# Nanobody substitutions against a pathogenicity island protein

The target is a pathogenicity island protein, or possibly one domain of it: MQQEQDQSLKLVKLQLKYHNLSGQIEAYDKSLKEIRYTRDLYNKYLSMNNEDAFAGLEMVEDEITDKLRSAIKEFQKVVKALDKLNGVESDNKVTDLTEWRKVNQ

The starting design is a 113-residue nanobody: QVQLQESGGGLVQAGGSLRLSCAASGNILHFLVMGWYRQAPGKEREFVAAIDYDGDTDYADSVKGRFTISRDNAKNTVYLQMNSLKPEDTAVYYCASLRQRYWGQGTQVTVSS

Modelled complex:
Amino acid sequence: MQQEQDQSLKLVKLQLKYHNLSGQIEAYDKSLKEIRYTRDLYNKYLSMNNEDAFAGLEMVEDEITDKLRSAIKEFQKVVKALDKLNGVESDNKVTDLTEWRKVNQ
Amino acid sequence: QVQLQESGGGLVQAGGSLRLSCAASGNILHFLVMGWYRQAPGKEREFVAAIDYDGDTDYADSVKGRFTISRDNAKNTVYLQMNSLKPEDTAVYYCASLRQRYWGQGTQVTVSS
């Protein structure tokens, strides 16, 4: 009884992390698209050399890119942990390239 | 809604080059790993190349050294640069996303001798 309640709590916590990380990944991706759009507008419609503005946008873009990569790494860990709790074999590899060699129907 | 759109196919002479593109739209969670497959007439669809979000790649032995997969995460687009093309590379080329759940409609590549 205590082990079943403990496993149920672990599952709920992992499901919450899954949804939270999914939201973070989507939000960071959207933010990066907005930053790139803004940079493209500056390049297209501003005729003045603005090296400092591009450096500032590049720094923000790099920071959000790092956060997105970290969130993807944590997301992969959560997916693996959820698969383990659900009895899925350890070879469920969301980003494992060797599984891409198999053609699914 | 997830959508994959291939482009860049065509007719080329043996020894030539082509560059395929696959533009992806929809939820990024479906595009963390992307790949290329091909199917020649009368044959089963086969793996060509795959790339993950960090740019790590894998290739079928038959295309190593001739094909290069790459991605532009800003454009959510994956490319396949095909050099030194051979008649046996003739096929419909398909872009696929995570676990091959989503497929494009394919682009024809024809290599004449």

Structures and binding outcomes here are all computed predictions, untested by experiment. Numbering runs sequentially along each chain, with no antibody scheme.

The nanobody starts with CDR1 against the target's helices, its L29 resting on target S22, I25 and F75 and its L32 on target I72. In CDR2, Y53 lies against target L68, R69 and I72, while D54 and D58 form salt bridges with target R69 and R101, respectively. Binder V33, Y37, F47 and A50 gather around target W100, and CDR3 meets loop residues V94, K102 and N104 of the target.

Each mutant is built on, and compared with, the parent sequence, meaning the best design so far. Substitutions always refer to the binder.

## 1. L29T and D58Y

In terms of predicted binding, L29T with D58Y is a step backward from the parent sequence. The mutant cannot be placed reliably on the target. Threonine offers less hydrophobic surface to target S22, I25 and F75, and tyrosine cannot keep the salt bridge to target R101. Either loss could be responsible, and both substitutions are dropped.

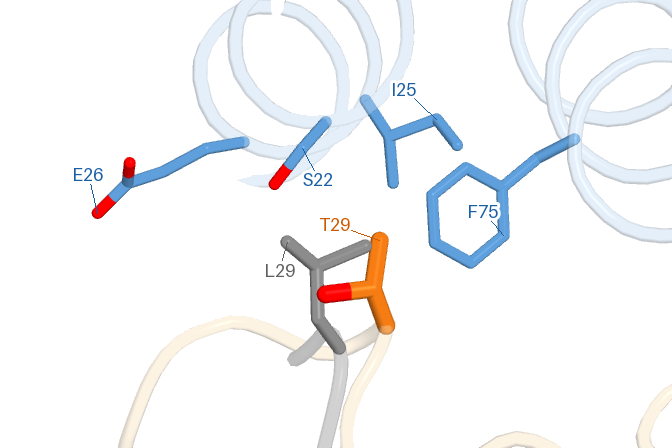
L29T beside target S22, I25, E26 and F75, with the old side chain gray, the new one orange and the target's residues blue. Each close-up shows one of several predicted models, with close polar atoms joined by dashes; the text goes by what most predictions agree on, which may be fewer bonds.

## 2. L98D and R99N

Predicted affinity after L98D and R99N stands above that of the parent sequence. Both CDR3 residues previously leaned on target V94. D98 now only grazes target V94 and W100, while the backbone of N99 hydrogen-bonds to target N104. Smaller polar residues may let CDR3 settle better against the target's loops, though neither substitution is tested alone. Both are carried forward.

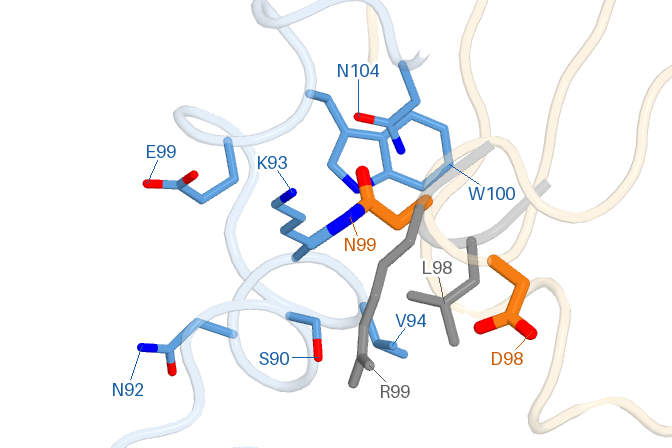
R99N and L98D among target residues including K93, V94, W100 and N104.

## 3. G35D, A96H and S97R

Modelled binding by the G35D, A96H and S97R mutant trails far behind that of the parent sequence. No dependable pose emerges. The original residues are all small and sit at the fringe of target W100, so larger polar or charged groups may crowd the tryptophan or disturb the nanobody's fold. The parent sequence stays.

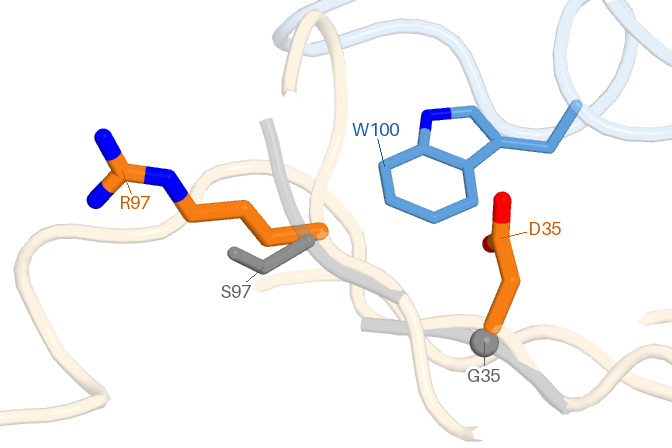
S97R and G35D near target W100, with the mutant laid onto the earlier design's pose.

## 4. L32N, D54G and D58S

The L32N, D54G and D58S mutant is one to drop, as it is predicted to bind far worse. Its placement is uncertain. It gives up the leucine covering target I72 and F75, along with the acids paired with target R69 and R101. Hydrophobic contact and charge pairing go together, so their shares cannot be separated.

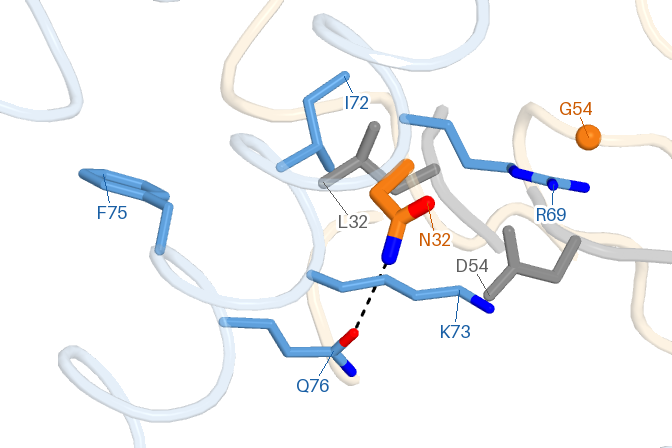
L32N and D54G near target R69, I72, K73, F75 and Q76.

## 5. G26L, L32R and Y59I

Together, G26L, L32R and Y59I are predicted to impair binding severely. Again there is no reliable pose. Arginine brings a charge to the hydrophobic patch of target I72 and F75, close to target K73, making it a plausible culprit. However, G26, which skims target K33, also loses its flexibility, and replacing Y59 could disturb its backbone hydrogen bond to target R101. None is kept.

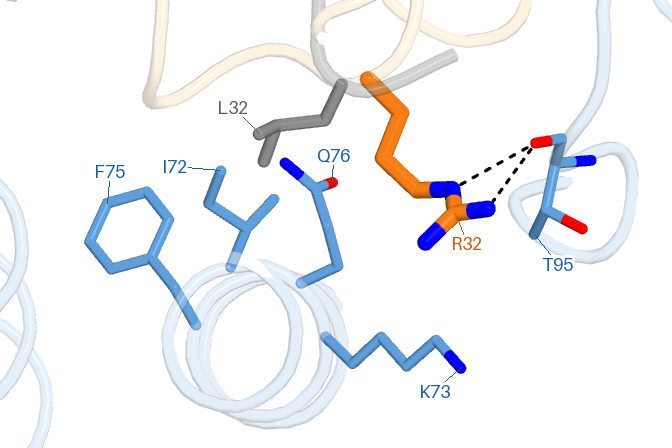
L32R beside target I72, K73, F75, Q76 and T95.

## 6. D98Q

In terms of computed binding, D98Q is neither a gain nor a loss. Aspartate brushes target V94 and W100, and glutamine similarly brushes target V94 and T95. The bond from binder N99 to target N104 and the contact of binder Y37 with target V103 disappear, but binder K64 also moves away from the like charge of target R101. These shifts may offset each other, and the parent sequence keeps D98.

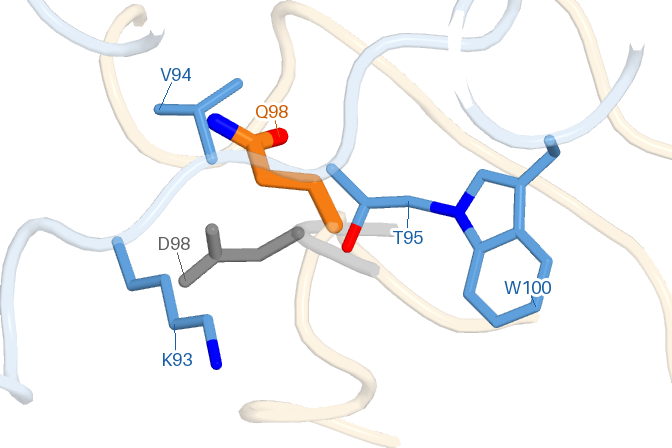
D98Q near target K93, V94, T95 and W100.

## 7. N27S, Y53F and D98Q

Expected affinity after N27S, Y53F and D98Q stands level with that of the parent sequence. Serine retains the hydrogen bond to target E26. F53 extends the ring's contact from target I72 to L68 and R69, suggesting the tyrosine hydroxyl is dispensable. Q98 lies closer against target V94 and W100, and binder D54 gains a salt bridge to target K73, but the losses seen with D98Q alone recur. The parent sequence is unchanged.

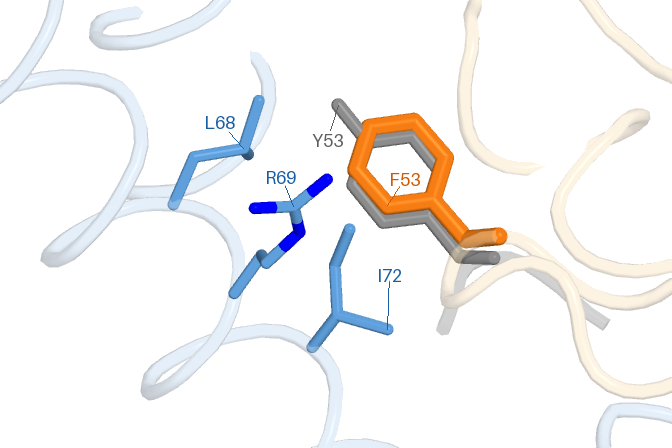
Y53F against target L68, R69 and I72.

## 8. D58N and D98Y

Predicted binding by the D58N and D98Y mutant falls short of that of the parent sequence. Neither new residue holds a steady contact, and the pose shifts. Binder Y37 loses its hydrogen bond to the backbone of target W100, and binder F47 leaves target W100 and R101. Neutralizing D58 removes its salt bridge to target R101 and may loosen this whole region, although the bulky Y98 could contribute too. Both are discarded.

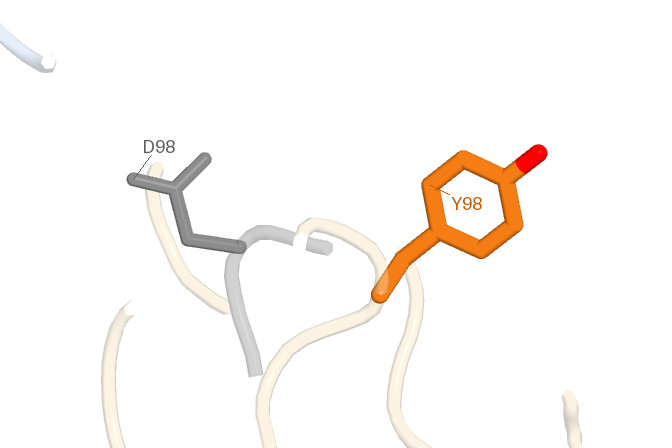
D98Y, with the old binder laid onto the new pose and no target residue close enough to draw.

## 9. F31R

The F31R mutant is a keeper, predicted to bind the target better. This CDR1 phenylalanine had no steady partner, whereas arginine forms a salt bridge with target D29, despite the like charge of target K33 nearby. Binder I28 also gains contact with target I25 and L68. The new charge pair probably helps seat CDR1 on the helices, and R31 joins the parent sequence.

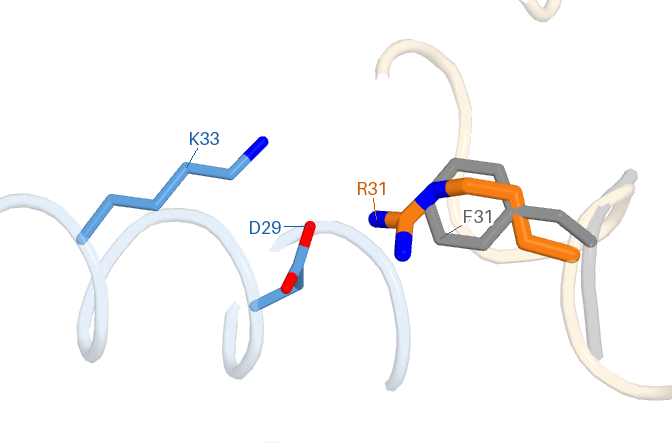
F31R beside target D29 and K33.

## 10. H30N, G55E and Y59F

Together, H30N, G55E and Y59F are expected to improve binding. N30 hydrogen-bonds to target K93, where histidine had no lasting contact. Position 55 still has no steady partner, and F59 preserves the backbone hydrogen bond to target R101. Binder D98 gains a salt bridge to target K93, although the binder's own R101 now sits near that lysine. Engaging target K93 is a plausible explanation, but no substitution is isolated. All three are carried forward.

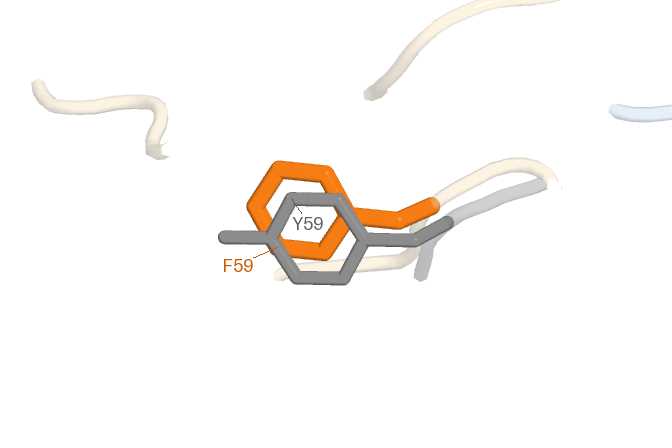
Y59F, with no target residue close enough to draw.

## 11. I51F

In terms of predicted binding, I51F is a large step backward from the parent sequence. The mutant finds no trustworthy pose. Isoleucine only grazes target L97, so lost contact explains little. This position usually points into a nanobody's core, where a larger ring may distort the base of CDR2. I51 stays.

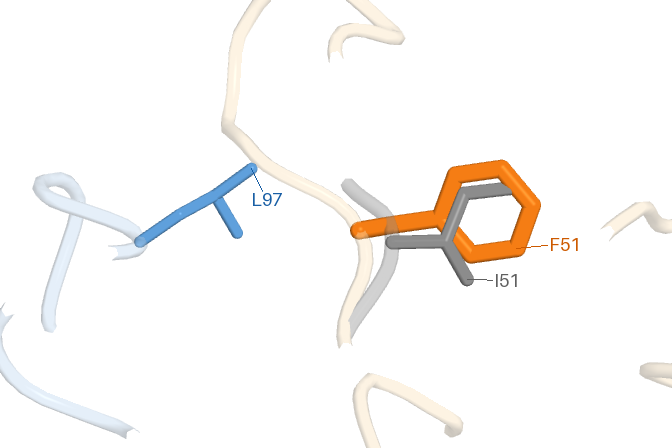
I51F near target L97, with the mutant laid onto the earlier design's pose.

## 12. S97F

Modelled affinity after S97F stands below that of the parent sequence. Phenylalanine makes only glancing contact with target W100, just as serine did. Binder V33 gains contact with target V94, but binder N30 and D98 both lose their links to target K93. The added bulk seems to rearrange its neighbors at the expense of these polar contacts, so S97 is retained.

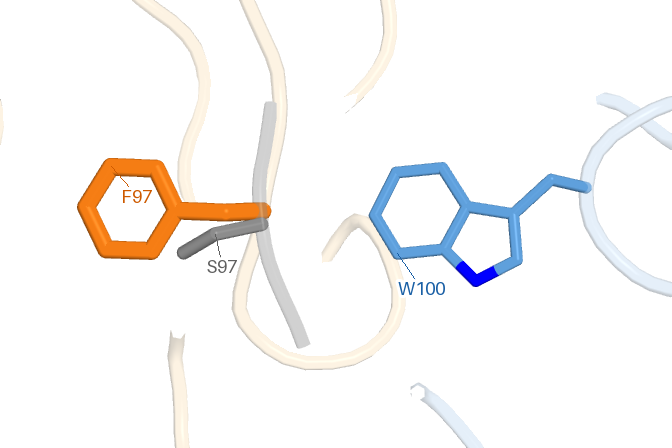
S97F near target W100.

## 13. G35E and Y53R

Computed binding by the G35E and Y53R mutant lags far behind that of the parent sequence. Its position on the target is unresolved. Glutamate adds bulk and charge beside target W100, as aspartate did in mutant 3. Arginine replaces the ring on target I72 and brings positive charge near target R69. Either could be disruptive, and neither is kept.

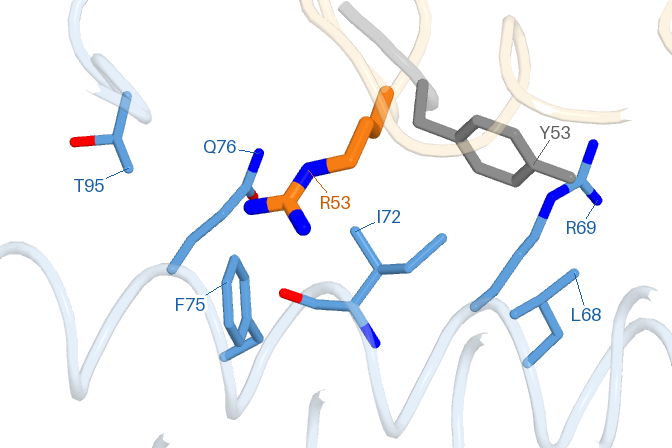
Y53R near target residues including L68, R69 and I72, with the mutant laid onto the earlier design's pose.

## 14. Y53L

The Y53L mutant is one to drop, with far worse predicted binding. Leucine still touches target I72, and the only contact lost is between binder I28 and target L68, which hardly explains so large a decline. Since phenylalanine was tolerated in mutant 7, this surface may need a broad, flat ring as well as hydrophobicity.

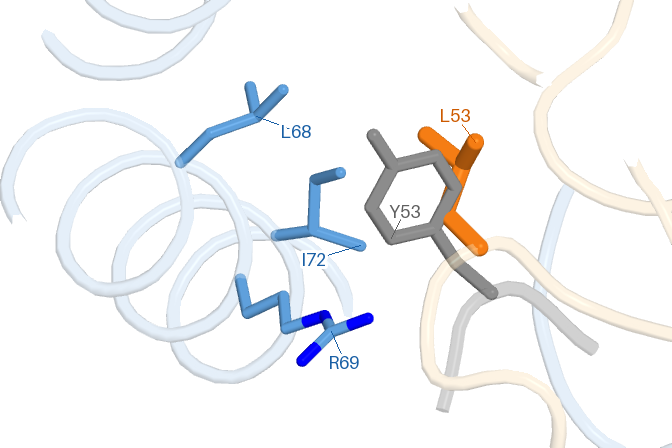
Y53L against target L68, R69 and I72.

## 15. L29F and D52E

Together, L29F and D52E are predicted to weaken binding sharply. F29 keeps contact with target F75 but trades target S22, I25 and E26 for Q76 and V79. Binder N27 loses its hydrogen bond to target E26, R31 its salt bridge to target D29, and L32 its contact with target F75. The ring appears to displace CDR1, though E52, pressing closer to target L97 than aspartate did, may share responsibility. The parent sequence stays.

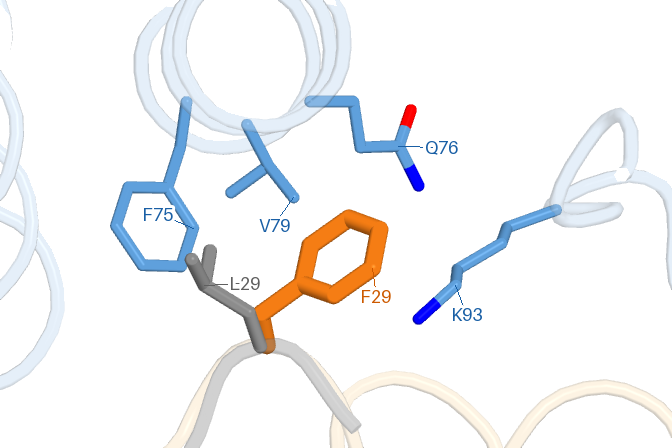
L29F near target F75, Q76, V79 and K93, with the old binder laid onto the new pose.

## 16. V33Y and A96V

In terms of expected binding, V33Y with A96V is a step backward from the parent sequence. Y33 hydrogen-bonds to target Q76 and touches target V94 and L97, but gives up valine's contact with target W100. V96 loses alanine's light touch on that tryptophan. Binder Y37 also leaves target V103, and N99 loses its bond to target N104. The new contacts apparently cannot repay these losses, so neither substitution is kept.

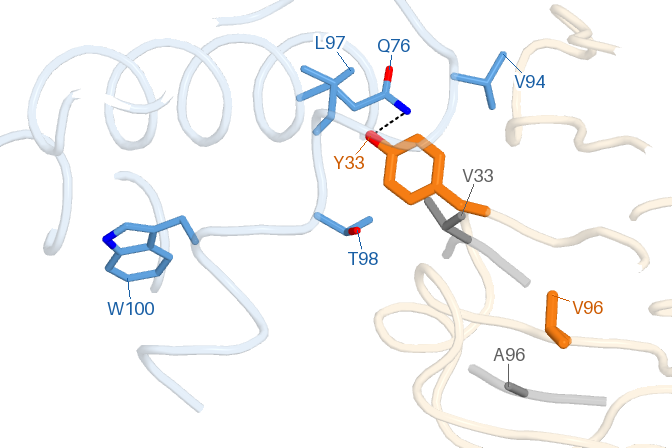
V33Y and A96V among target Q76, V94, L97, T98 and W100.

## The final design and what the target favors

Mutant 10 is the best design, carrying H30N, F31R, G55E, Y59F, L98D and R99N. It is predicted to bind far better than the starting design, with moderate confidence in the modelled interface.

Its sequence is: QVQLQESGGGLVQAGGSLRLSCAASGNILNRLVMGWYRQAPGKEREFVAAIDYDEDTDFADSVKGRFTISRDNAKNTVYLQMNSLKPEDTAVYYCASDNQRYWGQGTQVTVSS

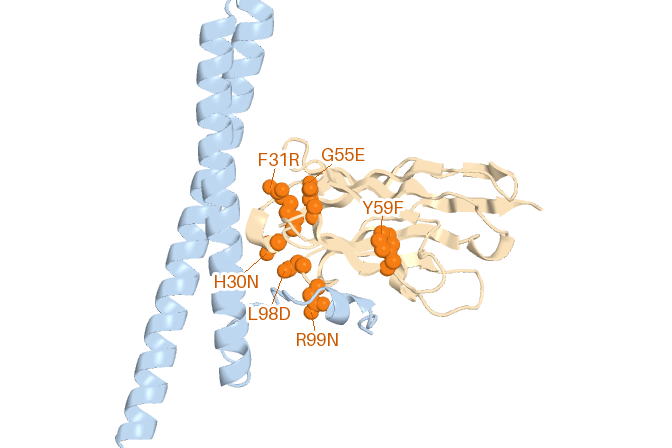
The final complex, with the target pale blue, the binder pale orange and the side chains that differ from the start as orange spheres.

The predictions favor hydrophobic side chains of the right shape on the helical surface around target I25, I72 and F75: leucines at binder 29 and 32, and an aromatic ring at 53. Around target W100, they favor keeping binder V33, Y37, F47 and A50, with small residues at 35, 96 and 97.

Polar partners complete the interface. The clearest predicted gain comes from arginine at binder 31, facing target D29. The best design also pairs binder D58 with target R101, engages target K93 through N30 and D98, and holds the loop around target N104 through N99 and Q100.

The predictions argue against enlarging binder 51 or 97 and against leucine at 53. Mutants that remove the acid at 58, put polar residues at 32 or add charge at 35 also fare worse, although those substitutions always come with others.